The target is a histidine phosphatase family protein from Desulfobacteraceae.

Target sequence: MRPQEKIRDTETINTITGLLEQGVEKMSVIMRHSDRLFHKDSAMEPFMGLTEKGKDAAMQLGSSLPAPPRKPRFFSSTFGRCIETAYLIDKGFTKAHKIFNGHNVQAMELAPFYIINPPKAIAMVSETGNPVFLREWFDNKINESVMLNPEAAANRIAEFMTDQLKGLHSGEIAINVSHDWNLFPLKEFKLGLPHETFGMVGYLESVVIFERGGKAHMTSYQMAEKGLETVCL

Starting minibinder sequence: DEENKYFKKQFKRLKKDMEKELEEALENGSPADLIKALFDIQESYVAKLSALYDEYYEYQKERGKFDDDFDFDL

Predicted structure:
Amino acid sequence: MRPQEKIRDTETINTITGLLEQGVEKMSVIMRHSDRLFHKDSAMEPFMGLTEKGKDAAMQLGSSLPAPPRKPRFFSSTFGRCIETAYLIDKGFTKAHKIFNGHNVQAMELAPFYIINPPKAIAMVSETGNPVFLREWFDNKINESVMLNPEAAANRIAEFMTDQLKGLHSGEIAINVSHDWNLFPLKEFKLGLPHETFGMVGYLESVVIFERGGKAHMTSYQMAEKGLETVCL
Amino acid sequence: DEENKYFKKQFKRLKKDMEKELEEALENGSPADLIKALFDIQESYVAKLSALYDEYYEYQKERGKFDDDFDFDL
């Protein structure tokens, strides 16, 4: 039986459009790649691509992005499924609006840079499962020879997105395609959204950094659903 | 058309070449050498994949249309 992880393209689009309606002029969006194929051999996992459902969802998200003169800018993890997700989002936007956006740029902050010893991390996750491993990581119970300090990881991702935001022009939206483990630390340490309460990160689920009053703010669809204010960084 | 067939062939070849490199690394490496080999294969594959996507996208842009039926099978 496959995990029941939802596709959150609608919630991501609603977050983006809601911020635009509030007068936000530029934003940096980090999202999990789309629905993906799995392999029983962990050595093959980095090479697993998107399902047909995942390809369709990425295209649909792209076609639903804000219309011109708003302009998406694409970035991704070094993993193929993240590159493919970014490409398909861009393709969806281009089909809807006949505007070509160019390069999908890879960034290490969007990859699993916080995994220092992958074989040991994989073994520990296999023993405990994802939710327990993530809590042990966030509680600093995982040796830093195996996993980077989790708050340092969250800070590095947020700093990458904030620096990216500073480089954007008004009307630009950076689309960063990444992994669920890049979002979990942001949700835990920046948004106060622990995974035990708010669940696992869905496909195309996002966290958004935007500028308001000259300051960087962070939010997600779950913040809005709970009536919580955005977090000033 | 001939350019679409060329690109679809290039995506298939890239995937096949990556799979061959991976199979060879799994058969021939020591544990330490295997970890480095897998990272190197992934890095090379994603660089080539990204470049091929960009090249195909520029080709589509020059045509002014998208080919709705292409599938990269990644």
């Amino acid at each position: 039986m496959r995990p029941q992880e939802k596709i959150r393209d609608t919630e991501t689009i609603n977050t983006i459009t809601g911020l635009l309606e509030q007068g936000v002029e530029k934003m940096s969006v980090i999202m999990r790649h789309s629905d993906r194929l799995f392999h029983k051999d962990s050595a093959m996992e980095p090479f697993m691509g998107l399902t047909e459902k995942g390809k369709d969802a990425a295209m649909q998200l792209g076609s639903s992005l804000p219309a011109p003169p708003r302009k998406p800018r694409f970035f991704s993890s070094t993993f193929g499924r993240c590159i493919e997700t970014a490409y398909l989002i861009d393709k969806g936007f281009t089909k809807a609006h006949k505007i070509f956006n160019g390069h999908n740029v890879q960034a290490m902050e969007l990859a699993p840079f916080y995994i220092i010893n992958p074989p040991k991390a994989i073994a520990m996750v296999s023993e405990t499962g994802n939710p327990v491993f993530l809590r042990e990581w966030f509680d600093n119970k995982i040796n830093e020879s195996v996993m980077l300090n989790p708050e340092a990881a969250a800070n590095r991702i947020a700093e990458f997105m904030t620096d990216q935001l500073k480089g954007l022009h008004s009307g630009e939206i950076a689309i960063n395609v990444s992994h669920d483990w890049n979002l979990f630390p942001l949700k835990e340490f920046k948004l106060g959204l622990p995974h035990e309460t708010f669940g696992m990160v869905g496909y195309l689920e996002s966290v958004v950094i935007f500028e308001r009053g000259g300051k960087a703010h962070m939010t997600s669809y779950q913040m809005a659903e709970k009536g919580l204010e955005t977090v000033c960084l | 058309d001939e350019e679409n067939k060329y690109f679809k062939k290039q995506f298939k070849r890239l995937k096949k070449d990556m799979e061959k490199e991976l199979e060879e690394a799994l058969e021939n490496g020591s544990p330490a050498d295997l970890i480095k080999a897998l990272f190197d294969i992934q890095e090379s594959y994603v660089a080539k994949l990204s470049a091929l996507y960009d090249e195909y996208y520029e080709y589509q842009k020059e045509r002014g249309k998208f080919d709705d039926d292409f599938d990269f099978d990644l």

All structures and binding changes described here are computed predictions, not laboratory measurements.

## Step 1: V46->N

V46, in the binder's second helix, packs against target T78 and I83. How should V46->N rank against the starting design in predicted binding?

Above it. The asparagine hydrogen-bonds to the backbone of target T78 and G80 and rests against T78 and F79. Satisfying backbone groups that a valine side chain cannot bond with probably helps. Binder D54 also gains contact with target H103, and binder Y57 bonds to the backbone of target N101. This variant becomes the template, the best design so far, on which further mutations are made.

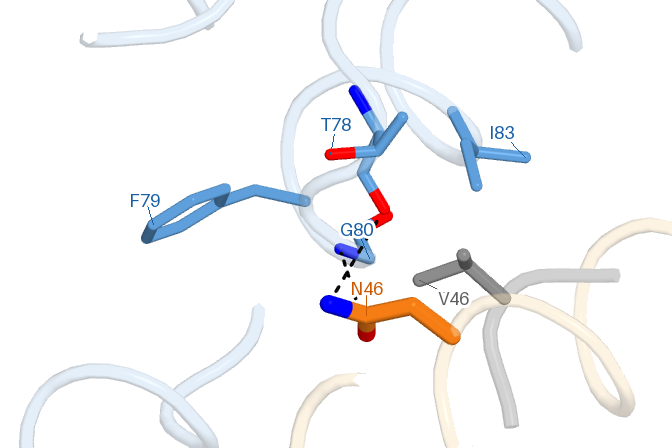
V46->N beside target T78, F79, G80 and I83, with the old side chain gray, the new one orange and target residues blue. Here and below, any dashes link polar atoms that lie close in one sampled model; some don't hold up in repeat predictions, and the text doesn't count them.

## Step 2: F66->M

Binder loop residue F66 lies against target Y87, D90, K91, T94 and F100. Does F66->M lose affinity?

No, predicted affinity is preserved. Methionine keeps the contacts with target K91, T94 and F100, though binder D68 loses its salt bridge to target K95. A flexible hydrophobic side chain seems an adequate substitute for the ring. With nothing gained, the template keeps F66.

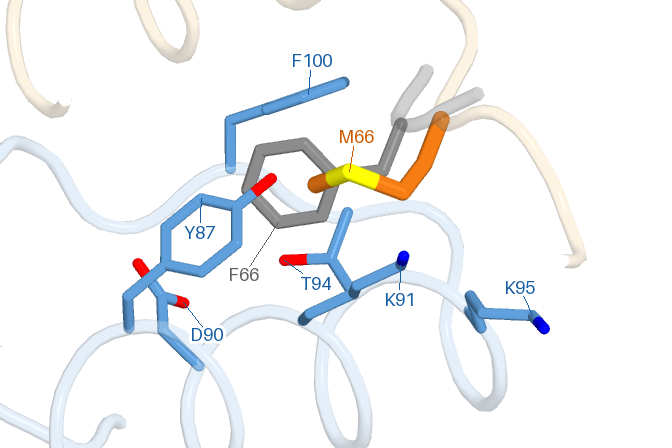
F66->M with target Y87, D90, K91, T94, K95 and F100.

## Step 3: Y53->N

Y53, in the binder's second helix, packs against target I83 and Y87. Would ordering Y53->N give me a better binder?

No, the prediction is an equivalent binder. Asparagine still touches target I83 and trades the Y87 contact for a hydrogen bond to the backbone of N104. Neighboring contacts shift too, and the gains and losses may cancel. Y53 stays.

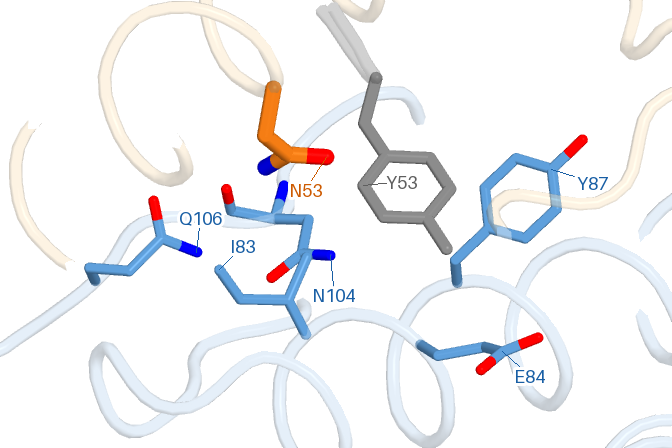
Y53->N with target I83, E84, Y87, N104 and Q106.

## Step 4: Positions 35, 46, 53 and 56

Along the second helix, binder I35 touches target P119, binder N46 bonds to the backbone of target T78 and G80, and binder Y53 and Y56 both meet target Y87. Could you tell me whether combining I35->T, N46->Q, Y53->R and Y56->K tends to improve or spoil binding?

It is predicted to spoil binding badly, so the template is unchanged. The variant cannot be placed reliably on the target, leaving its contacts unknown. Lengthening residue 46 may disrupt its backbone bonds, and replacing both tyrosines with charged side chains may cost packing, but no single mutation can be blamed.

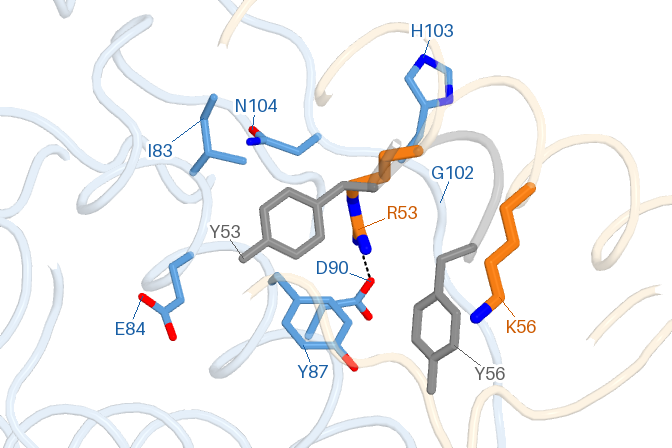
Y53->R and Y56->K with target residues including I83, E84, Y87 and D90.

## Step 5: D73->N

Binder loop residue D73 sits near target E52, another negative charge. In your view, does D73->N make the binder stick better?

No, predicted binding stays roughly where it was. The neutral asparagine removes the like-charge pairing and only grazes target K55 and E84. The repulsion probably costs little so near the chain's end, and the template keeps D73.

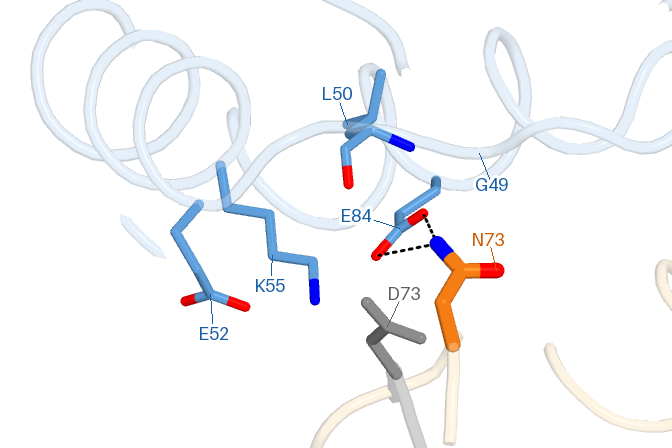
D73->N with target G49, L50, E52, K55 and E84.

## Step 6: K61->M

K61, late in the binder's second helix, just brushes target F100. Is K61->M worth synthesizing if my goal is tighter binding?

No, it is expected to bind worse. Methionine does pack against target F100, but binder D54 loses target H103, and binder Y57 loses its bond to the backbone of target N101. Those losses may outweigh the added hydrophobic contact. K61 is retained.

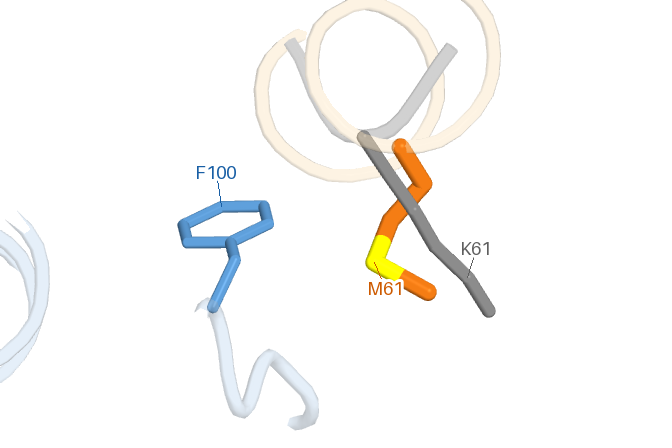
K61->M beside target F100.

## Step 7: Y45->V

Y45, in the binder's second helix, makes only glancing contact with target F47. Where should Y45->V rank against the template?

Far below it in predicted binding, and no dependable bound arrangement emerges. The small original contact does not explain so large a drop. Tyrosine may support the binder's own fold, which the smaller, beta-branched valine could unsettle. Y45 stays.

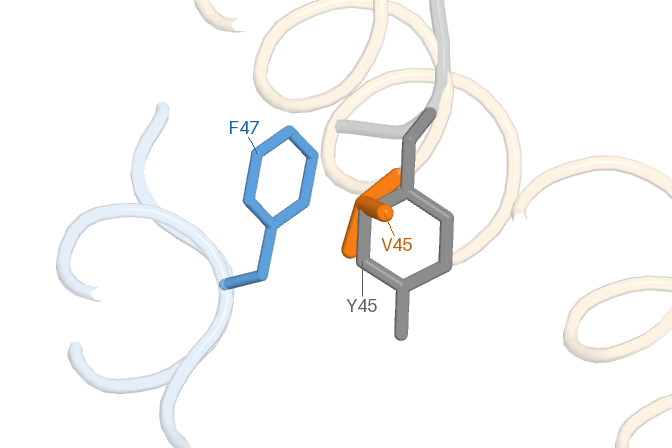
Y45->V, laid onto the earlier design's pose, beside target F47.

## Step 8: M18->F

M18, in the binder's first helix, rests on target F47. Does M18->F lose affinity?

Yes, modelled affinity is lost. Phenylalanine finds no consistent contact with the target. Binder F39 picks up target I122, but binder Y57 loses its bond to the backbone of target N101. A rigid ring may be unable to settle where flexible methionine does, and the template keeps M18.

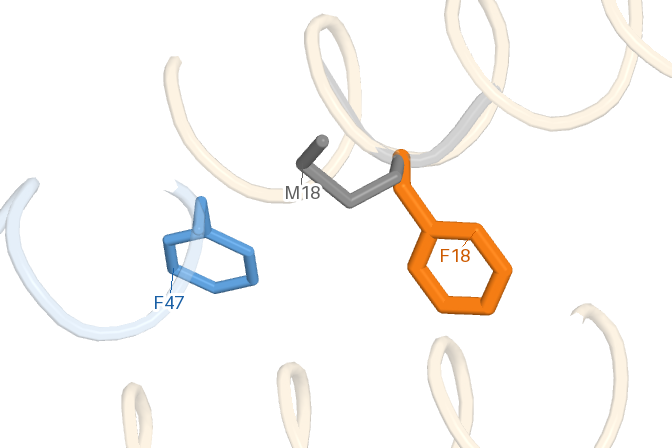
M18->F beside target F47.

## Step 9: K65->D

Binder loop residue K65 only skims target F100. Would ordering K65->D give me a better binder than I have now?

Yes, a better binder is predicted, and D65 joins the template. Aspartate also hardly touches target F100, but contacts shift elsewhere. Binder Y53 reaches target E84, binder Q60 hydrogen-bonds to target Y87, and binder F66 exchanges target Y87 and K91 for K98, while binder L38 leaves target A43. One possible reason for the gain is that a more negative loop suits the target's lysines K91, K95 and K98.

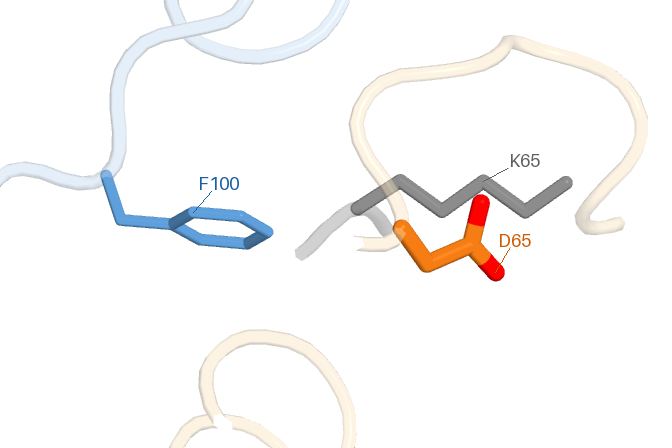
K65->D beside target F100.

## Step 10: Y57->R

Y57, in the binder's second helix, packs against target Y87, D90, F100 and G102 and bonds to the backbone of N101 and G102. Could you tell me whether Y57->R tends to improve or spoil binding?

It tends to improve predicted binding, so R57 is carried forward. Arginine still lies against target Y87 and F100, while forming a salt bridge with D90 and a hydrogen bond to T94. Pairing that charge while keeping the aromatic neighbors probably outweighs losing the backbone bonds and the bond from binder Q60 to target Y87.

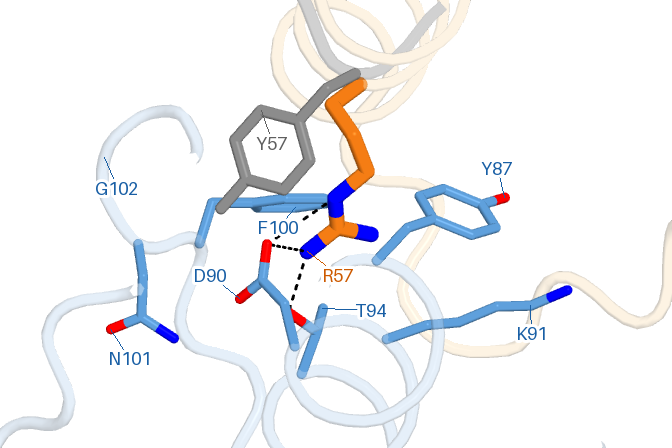
Y57->R with target residues including Y87, D90, T94 and F100.

## Step 11: Positions 38, 54, 58 and 61

In the second helix, binder L38 touches target A43, binder D54 and E58 meet target H103, the latter with a hydrogen bond, and binder K61 rests on target F100. Do you think L38->M, D54->L, E58->R and K61->F together make the binder stick better?

No, they make predicted binding much worse, and none is kept. On the target, the new methionine meets F47, the leucine G102, the arginine F100, and the phenylalanine K98, I99 and F100. Both contacts with target H103 disappear, and binder N46 loses its bond to target G80 and its packing against T78 and F79. The added bulk may displace the helix, though the mutations' separate effects are unknown.

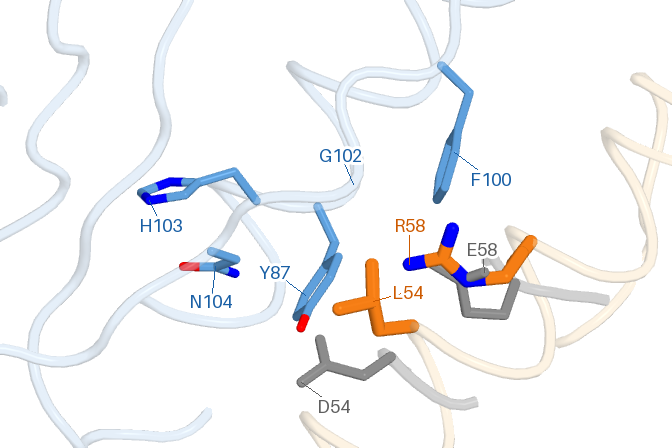
D54->L and E58->R with target Y87, F100, G102, H103 and N104.

## Step 12: D54->Q

D54, in the binder's second helix, lies against target H103. Is D54->Q worth synthesizing for tighter binding?

No, it is predicted to bind worse than this template, so D54 stays. Glutamine keeps the contact with target H103 and even adds a hydrogen bond to it, so the contacts do not explain the decline.

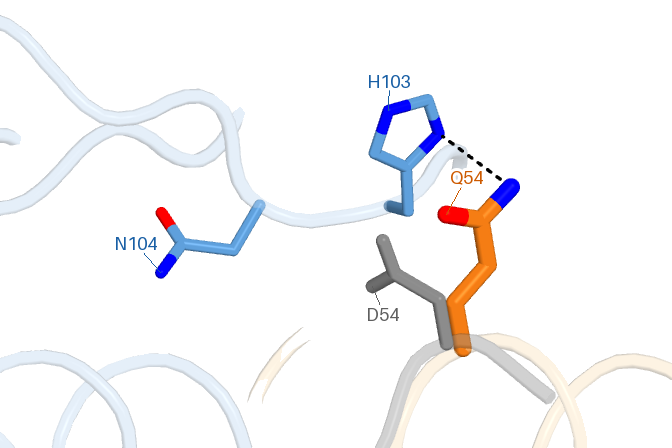
D54->Q beside target H103 and N104.

## Step 13: Positions 22, 26, 35 and 70

In the first helix, binder L22 packs against target M44 and F47, and binder L26 grazes target A43. Further along, binder I35 touches target P119, and binder F70 has a backbone hydrogen bond with target K91. How should a variant with L22->V, L26->K, I35->Q and F70->Y rank against the template?

Above it in predicted binding, and all four mutations are carried forward. Binder K26 forms a salt bridge with target D41 and packs against A43, while binder V22, Q35 and Y70 keep their predecessors' contacts. Binder M18 also reaches target M44, although binder E23 now lies near the like-charged target D41. The salt bridge is a plausible contributor, but no variant isolates it.

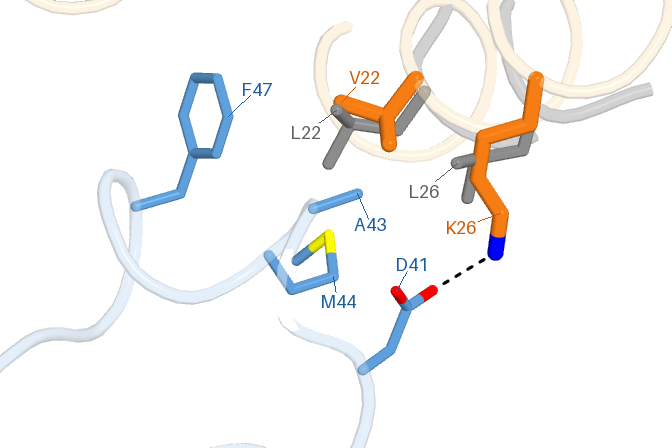
L22->V and L26->K with target D41, A43, M44 and F47.

## Step 14: Q60->M

Q60, in the binder's second helix, now rests on target F100. Does Q60->M lose affinity?

No, computed affinity is preserved. Methionine meets the same ring, suggesting that a side chain of this length serves whether polar or hydrophobic. The template keeps Q60.

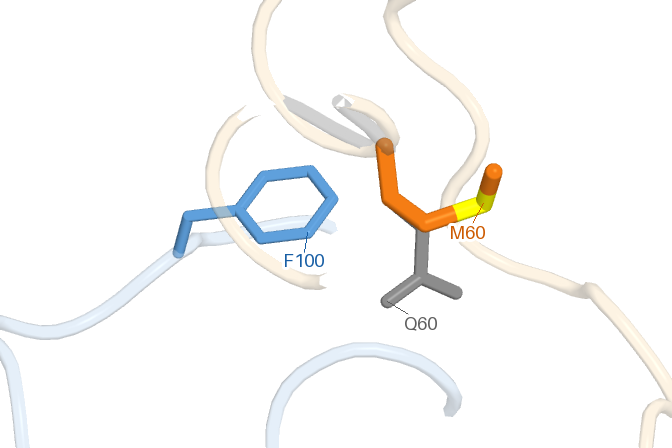
Q60->M beside target F100.

## Step 15: D54->Q revisited

Binder D54 still lies against target H103. Would ordering D54->Q on the current template give me a better binder?

No, an equivalent one is predicted, and D54 stays. Glutamine touches target H103, this time without a hydrogen bond. The same mutation lowers predicted binding in step 12, so its cost may depend on the surrounding sequence, but it helps in neither setting.

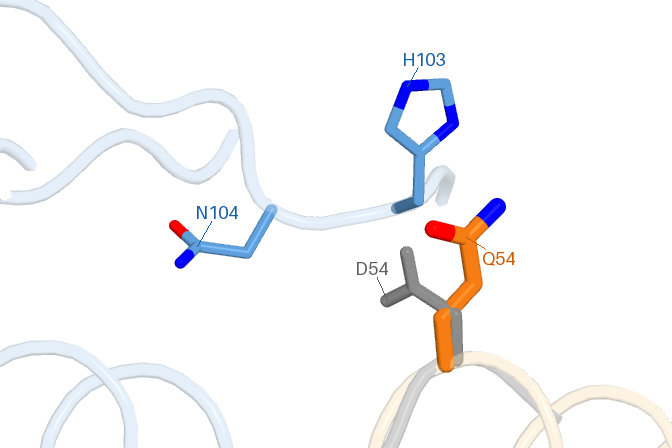
D54->Q with target H103 and N104.

## The resulting design

The best design overall is the template from step 13, which carries L22->V, L26->K, I35->Q, V46->N, Y57->R, K65->D and F70->Y. Its predicted binding is far better than that of the starting design, and its interface is modelled with confidence.

Final sequence: DEENKYFKKQFKRLKKDMEKEVEEAKENGSPADLQKALFDIQESYNAKLSALYDEYREYQKERGDFDDDYDFDL

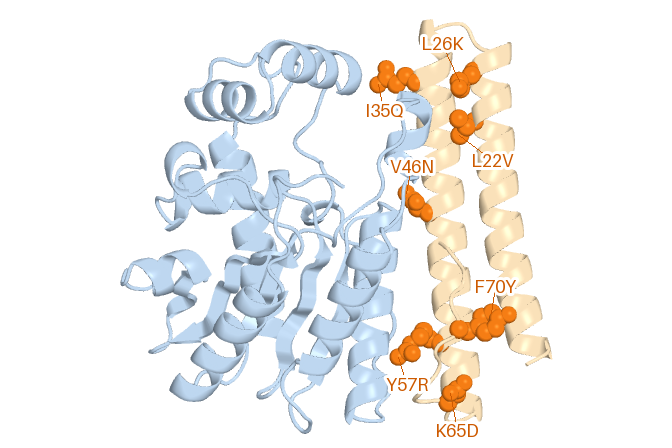
The final complex, with the target pale blue, the binder pale orange and side chains that differ from the start as orange spheres.

## What does this target want from a binder?

The predictions favor an interface carried mainly by the binder's second helix, with polar side chains matched to specific partners. Asparagine at binder position 46 bonds to the backbone of target T78 and G80. Arginine at binder position 57 pairs with target D90 while lying against Y87 and F100. In the binder's loop, aspartate is preferred to lysine at 65, perhaps because the nearby target surface is rich in lysines.

Around target M44 and F47, the favored design has methionine at binder position 18, an aliphatic side chain at 22 and tyrosine at 45. Binder K26 pairs with target D41, though its support comes only from a combined change. Binder positions 53, 60, 66 and 73 each tolerate the single substitution tried, without gain.

The predictions argue against valine at binder position 45, phenylalanine at 18 and methionine at 61, and they offer no reason to put glutamine at 54. They also strongly disfavor both multiple changes confined to the second helix, each of which replaces binder N46 or disturbs its contacts. An added hydrophobic contact or hydrogen bond is not enough by itself to improve predicted binding.